Researcher: What is the target?

Modeller: It is the UPF0122 protein DEO89_03575 from Eubacteriales, or possibly one domain of it. The site is mostly helical, with hydrophobic side chains bordered by charged ones. The structures and binding outcomes we discuss all come from computation, not experiment.

Researcher: The target sequence is: MDEIVRLSYLYDFYGPLLKEKQRQIFENYVLDDYSLSEIAGEYGMTRQGVHDIVKRSSEKLEEYESKLKLYRRFQGARERLEKVEELVRGEDLQNAEKIRSLTHEVYEML

The starting binder, a 94-residue minibinder, is: EEEEEEEEEEEEEEEILALALVFLRKLPRMMRILEEIYEALPDSDPPEIKELIKELLPMFRPFIPDFKDVVREARARSRRRRRRRRRRRRRRRR

Co-folded model of the target and the binder:
């Protein structure tokens, strides 16, 4: 799995636990695909300073995952819920709207 | 400097504890919803959906004791930090 992709999944679970400046810089680099130089210009920092924040933020996300393992535990559940939603959409089922709504509710809790 | 590191560690532990407690509250609700989905599905169609739901329930059940362990460990670390602070205060008065 691509490191950037893994970091984006970890961010889904743990991003709110990062401090505001770290979170903004991490989002720019990992989610919005800004270069280190672009971020450095925006924040009045050196390119190395931005790199260090991304590195430390990534290490903190991995530390949270090592303790809570939310990604490890719930990614399989997310994948199965996505498959359920896909199958319900493709079928003419009794209670399809109810099943779809309940499936979405569980997915949003993750 | 030592105090600053302890405050950062305590803040991180509080955040980990808070997140674990959030999931402990959510898990019973998630499991009840999965059971409701299973009961709402027709027995004959499609078996793949019922099979997926059957796979989800046992995935969630062990999370409850696991997150209780996370909470217990975080609280134990908090108690150890408070005891270290009390010991340091006693030493300063000597």
């Amino acid at each position: 799995m691509d490191e950037i992709v893994r970091l984006s999944y970890l961010y889904d679970f743990y991003g709110p636990l990062l401090k505001e400046k770290q979170r903004q810089i991490f989002e720019n680099y990992v989610l919005d695909d800004y270069s280190l130089s672009e971020i450095a210009g925006e924040y009045g920092m050196t390119r190395q300073g931005v790199h260090d924040i991304v590195k430390r933020s990534s290490e903190k996300l991995e530390e949270y995952e090592s303790k809570l393992k939310l990604y490890r535990r719930f990614q399989g559940a997310r994948e199965r819920l996505e498959k359920v939603e896909e199958l319900v959409r493709g079928e003419d089922l009794q209670n399809a709207e109810k099943i779809r709504s309940l499936t979405h509710e569980v997915y949003e809790m993750l | 400097e030592e105090e600053e590191e302890e405050e950062e560690e305590e803040e991180e532990e509080e955040e980990i504890l808070a997140l674990a407690l959030v999931f402990l509250r959510k898990l019973p609700r998630m499991m009840r919803i999965l059971e409701e989905i299973y009961e709402a599905l027709p027995d004959s169609d499609p078996p793949e959906i019922k099979e997926l739901i059957k796979e989800l329930l046992p995935m969630f059940r062990p999370f409850i004791p696991d997150f209780k362990d996370v909470v217990r460990e975080a609280r134990a670390r908090s108690r150890r930090r408070r005891r270290r602070r009390r010991r340091r205060r006693r030493r300063r008065r000597r």

What does Phe63Thr do in the first round?

Modeller: It is predicted to weaken binding sharply. Binder Phe63, in the second helix, lies against target Arg73 and Phe74. With threonine, the complex cannot be placed reliably. This design may depend on the ring's broad surface, so the change is dropped.

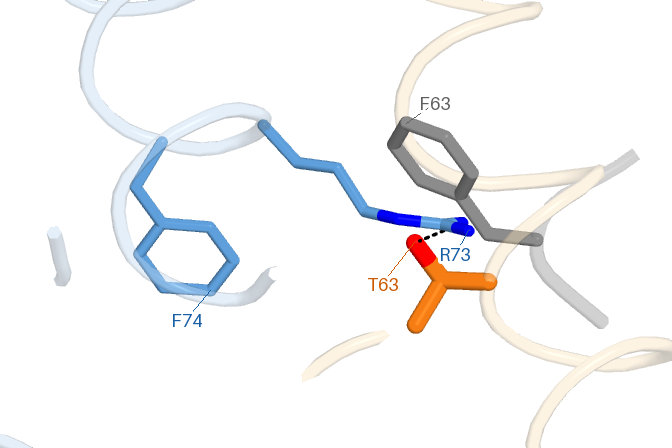
Phe63Thr beside target Arg73 and Phe74, with the old side chain gray, the new one orange and target residues blue. Each close-up shows one of several predicted models, with close polar atoms joined by dashes; the text follows the consensus of the predictions, so the two can differ.

Researcher: And Met59Ile?

Modeller: Predicted affinity falls steeply. Binder Met59 reaches across target Gly76, Ala77 and Arg80, a shallow surface that may suit a flexible chain. The isoleucine variant has no dependable binding geometry, so the cause is uncertain. The starting design remains the running best.

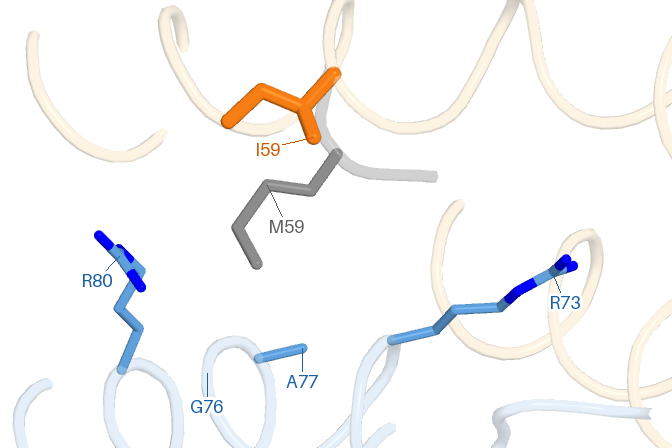
Met59Ile, overlaid on the earlier design's pose, with target Arg73, Gly76, Ala77 and Arg80.

Researcher: What about Glu36Gln?

Modeller: It is predicted to be neutral and is not kept. Glu36, in the binder's first helix, touches target Leu102 and forms a salt bridge with Lys98. Uncharged glutamine only grazes Leu102, and binder Glu12 also loses its bridge to target Lys60. Neither charge pair seems essential.

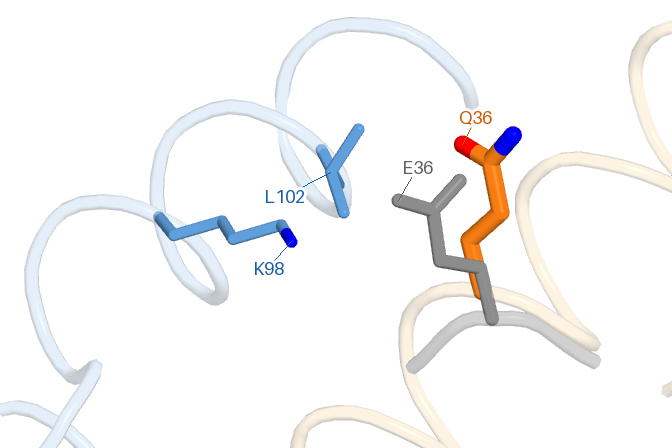
Glu36Gln with target Lys98 and Leu102.

Researcher: How do Pro46Ala and Val70Phe fare together?

Modeller: They are predicted to strengthen binding, and both enter the running best. In the binder's loop, Pro46 touches target Glu91, whereas alanine just brushes Leu93. In the second helix, Val70 hardly reaches target Lys67 and Leu68, but phenylalanine rests against both. Binder Glu12 also gains a hydrogen bond to target Tyr64, while Glu13 loses its salt bridge to target Lys67. The ring plausibly fills spare room, but neither change is tested alone.

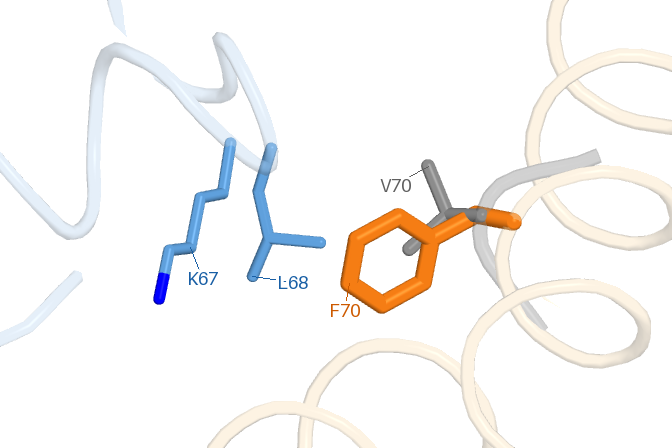
Val70Phe with target Lys67 and Leu68.

Researcher: Next, Lys26Leu with Phe70Leu?

Modeller: Predicted affinity is far lower, and the pair is discarded. Binder Lys26 lies along target Met109 and hydrogen-bonds to its backbone, which a leucine side chain cannot do. Leucine at binder position 70 also offers target Lys67 and Leu68 less surface than phenylalanine. No trustworthy arrangement emerges, and either change could be responsible.

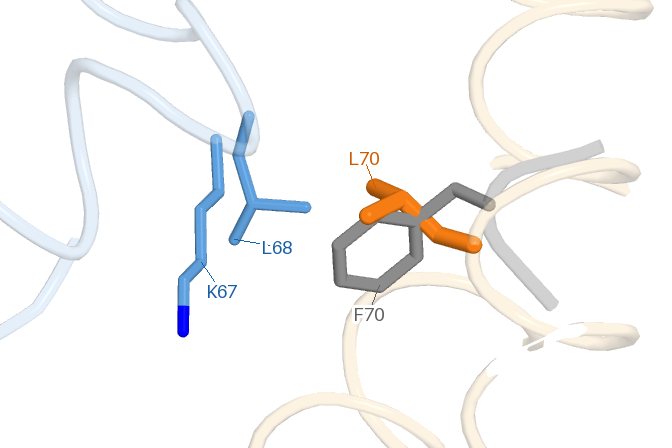
Phe70Leu with target Lys67 and Leu68.

Researcher: What happens with Pro62Asp?

Modeller: Predicted affinity rises, so it joins the running best. Neither residue at this second-helix position touches the target consistently. Elsewhere, binder Arg29 loses a salt bridge to target Glu105, and binder Phe60 loses touch with target Leu110, so the contacts do not explain the gain. Removing a proline, which cannot donate a backbone hydrogen bond, may steady the helix.

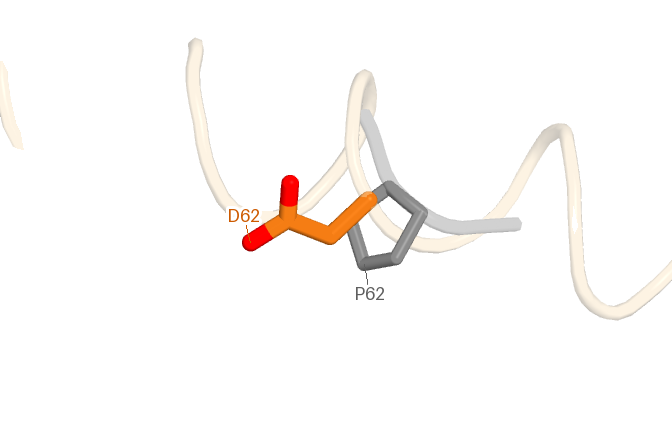
Pro62Asp, with no target residue near enough to draw.

Researcher: And Phe60His?

Modeller: It is predicted to be strongly deleterious. Binder Phe60 sits against target Phe74 and Ala77, while histidine only skims Ala77 and Leu110. Binder Ile37, Ala40 and Phe67 lose contacts too. A smaller, more polar ring probably suits this hydrophobic patch poorly, and phenylalanine stays.

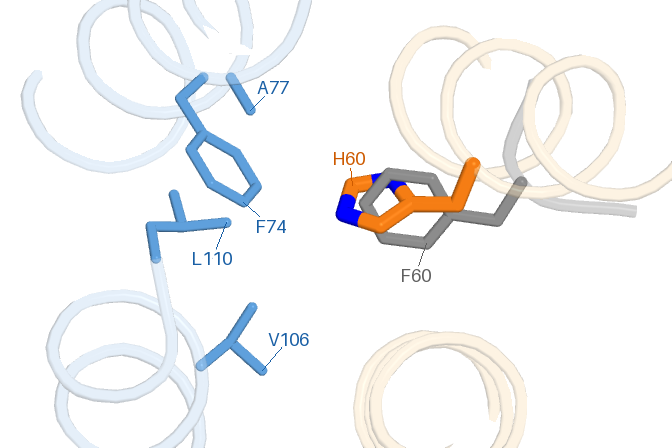
Phe60His with target Phe74, Ala77, Val106 and Leu110.

Researcher: What does Met30Trp do?

Modeller: It is predicted to diminish binding greatly, so it is set aside. Met30, in the binder's first helix, nestles among target Val106, Met109 and Leu110. Tryptophan keeps Met109 but trades the others for Phe74, and binder Lys26 loses its hold on Met109, hydrogen bond included. New salt bridges elsewhere do not compensate. The rigid indole is probably too bulky here.

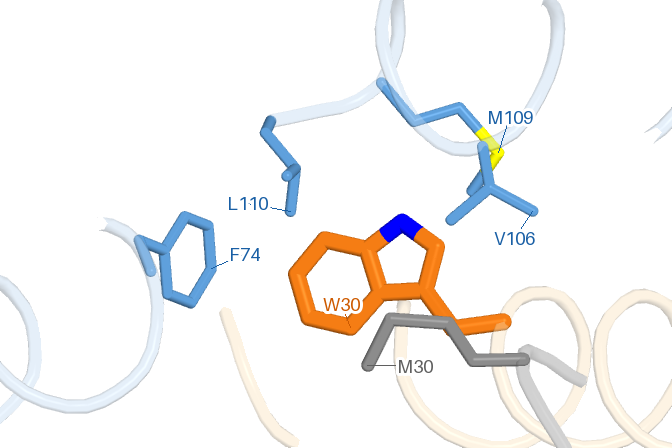
Met30Trp with target Phe74, Val106, Met109 and Leu110.

Researcher: What about Phe63Thr on the current running best?

Modeller: This time it is predicted to boost binding, and it is carried forward. Threonine keeps the ring's contacts with target Arg73 and Phe74. Binder Phe60 regains target Leu110, and binder Phe67 shifts from target Phe74 to Leu68, so the smaller residue may let its neighbours settle differently. The binder now carries Ala46, Asp62 and Phe70, which evidently alter the response, though we cannot say which matters.

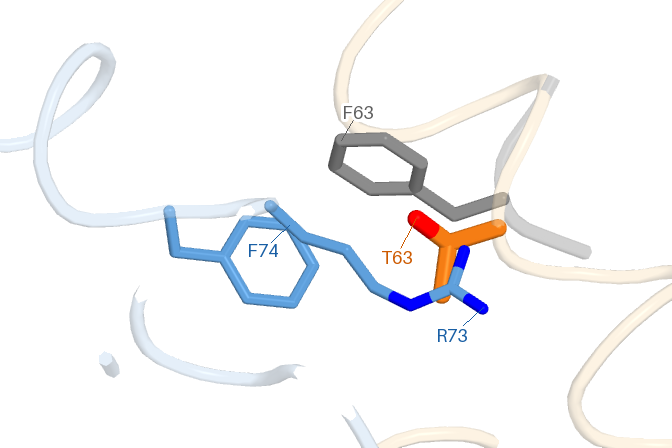
Phe63Thr with target Arg73 and Phe74.

Researcher: How about Ile37Val with Phe60His?

Modeller: Predicted affinity is lower, and neither is adopted. Valine at binder position 37 keeps isoleucine's contacts with target Leu102 and Thr103. Binder Phe60 now spans target Phe74, Ala77, Val106 and Leu110, but histidine retains only Phe74. Given the earlier round with histidine alone, it is the likelier cause.

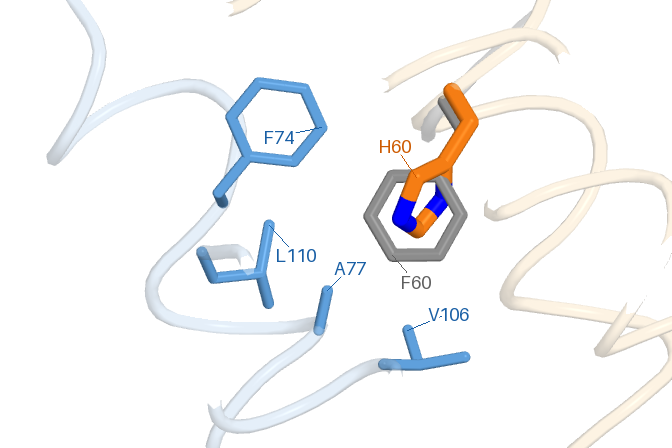
Phe60His with target Phe74, Ala77, Val106 and Leu110.

Researcher: And Met59Ile in this background?

Modeller: Here it is predicted to be neutral. Binder Met59 covers target Gly76, Ala77 and Arg80, while isoleucine meets Phe74 and Ala77, perhaps an even exchange of hydrophobic contact. The large predicted penalty in the starting design therefore depends on context. Methionine stays.

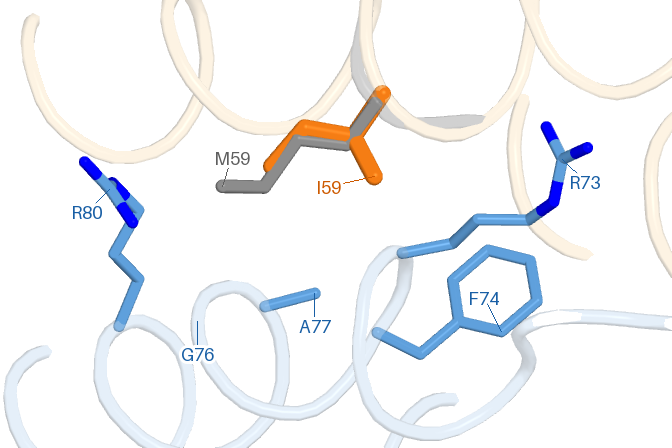
Met59Ile with target Arg73, Phe74, Gly76, Ala77 and Arg80.

Researcher: What does Ile37Val do alone?

Modeller: Predicted affinity is about the same, and the running best stands. The shorter binder side chain keeps target Leu102 and exchanges Thr103 for Ile99. Either branched hydrophobic residue seems to serve, which further implicates histidine in the paired round.

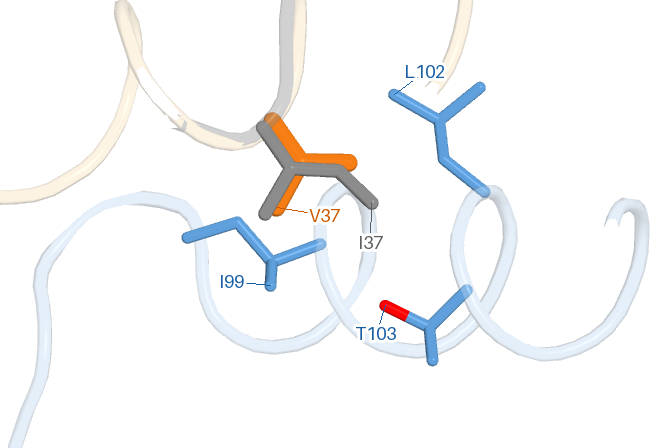
Ile37Val with target Ile99, Leu102 and Thr103.

Researcher: And Ile37Val with Ala40Leu?

Modeller: The pair is predicted to be neutral and is not retained. Binder Val37 keeps target Leu102 but loses Thr103. At the end of the first helix, Ala40 scarcely reaches target Asn95 and Ile99, whereas leucine leans on Lys98 and Ile99. Binder Pro42 also meets target Leu93. Added contact at this edge apparently brings little.

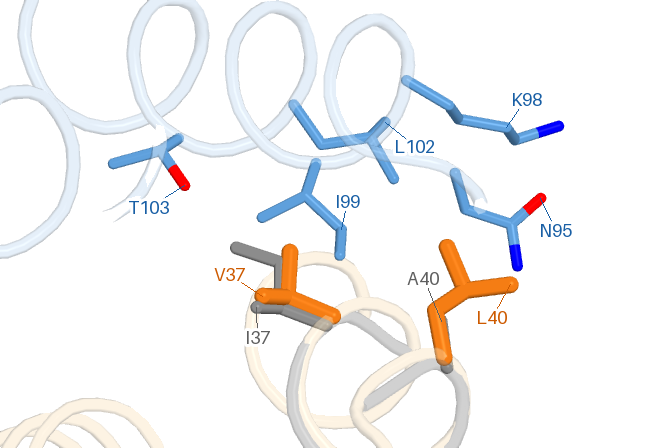
Ala40Leu and Ile37Val with target Asn95, Lys98, Ile99, Leu102 and Thr103.

Researcher: What about Leu27Gln?

Modeller: It is predicted to weaken binding, so leucine stays. Binder Leu27 presses against target Phe74 from the first helix, and glutamine makes only glancing contact. Binder Leu34 and Phe60 also lose target Val106. A polar amide probably fits badly in this hydrophobic cluster.

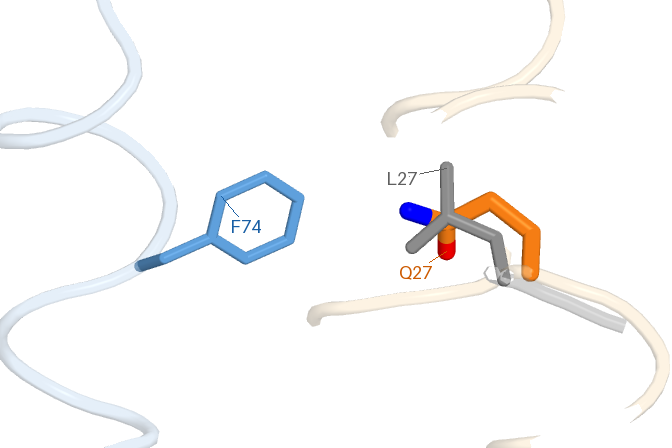
Leu27Gln with target Phe74.

Researcher: How do Glu12Asn and Met59Ile fare?

Modeller: Predicted affinity is essentially unchanged, and neither is kept. Binder Glu12 forms a salt bridge with target Lys60 but also sits near the like-charged Glu63. Asparagine only brushes those residues and Tyr64, so losing attraction and repulsion together may balance out. Binder Ile59 again meets target Phe74 and Ala77, giving up Gly76 and Arg80.

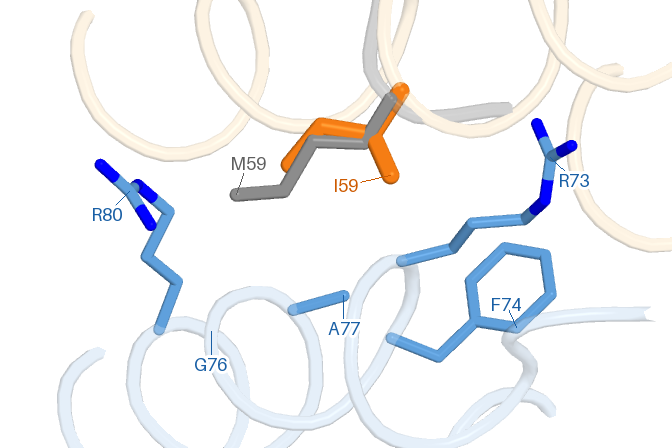
Met59Ile with target Arg73, Phe74, Gly76, Ala77 and Arg80.

Researcher: And Glu3Ile?

Modeller: It is predicted to be neutral and is left out. Near the binder's amino terminus, neither side chain has a lasting target contact, which probably explains the lack of effect.

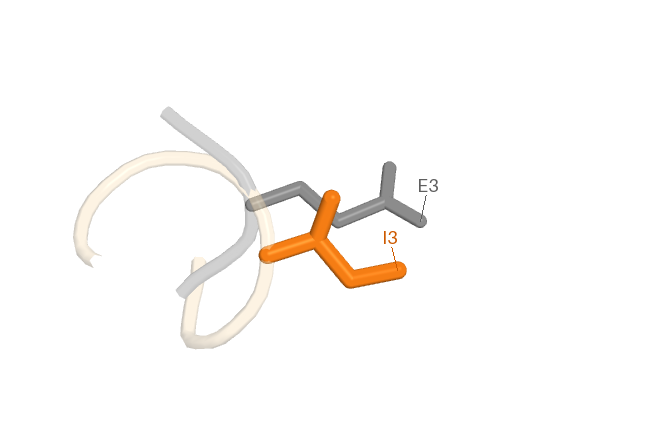
Glu3Ile, with no target residue within drawing range.

Researcher: Which design is best overall?

Modeller: The one carrying Pro46Ala, Pro62Asp, Phe63Thr and Val70Phe. Its predicted affinity is far higher than the starting design's, and its interface is modelled with confidence.

Its sequence is: EEEEEEEEEEEEEEEILALALVFLRKLPRMMRILEEIYEALPDSDAPEIKELIKELLPMFRDTIPDFKDFVREARARSRRRRRRRRRRRRRRRR

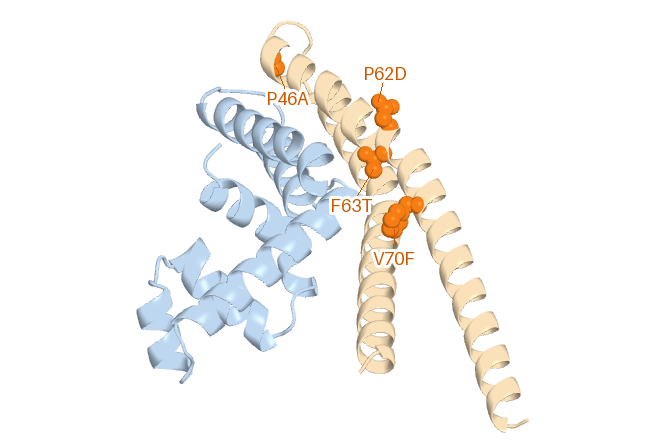
The final complex, with the target pale blue, the binder pale orange and side chains that differ from the start as orange spheres.

Researcher: So what does this target want from a binder?

Modeller: The predictions favor two helices covering the hydrophobic surface around target Phe74, Ala77, Val106 and Leu110. On the binder, that means leucine at 27, flexible methionine at 30 and phenylalanine at 60. Polar replacements at 27 or 60, and tryptophan at 30, are best avoided. Binder Ile16, Leu19, Phe23, Ile33, Ile49, Leu52, Leu56 and Phe67 extend the hydrophobic contact, though none is varied here.

The predictions also favor aspartate over proline at binder position 62. They support Phe70 against target Lys67 and Leu68, and Lys26 against target Met109, although that evidence comes only from paired changes. Binder position 37 accepts isoleucine or valine, and the salt bridges from Glu12 and Glu36 appear dispensable. Positions 59 and 63 depend on their surroundings: isoleucine at 59 is tolerated, and threonine at 63 favored, only in the later designs.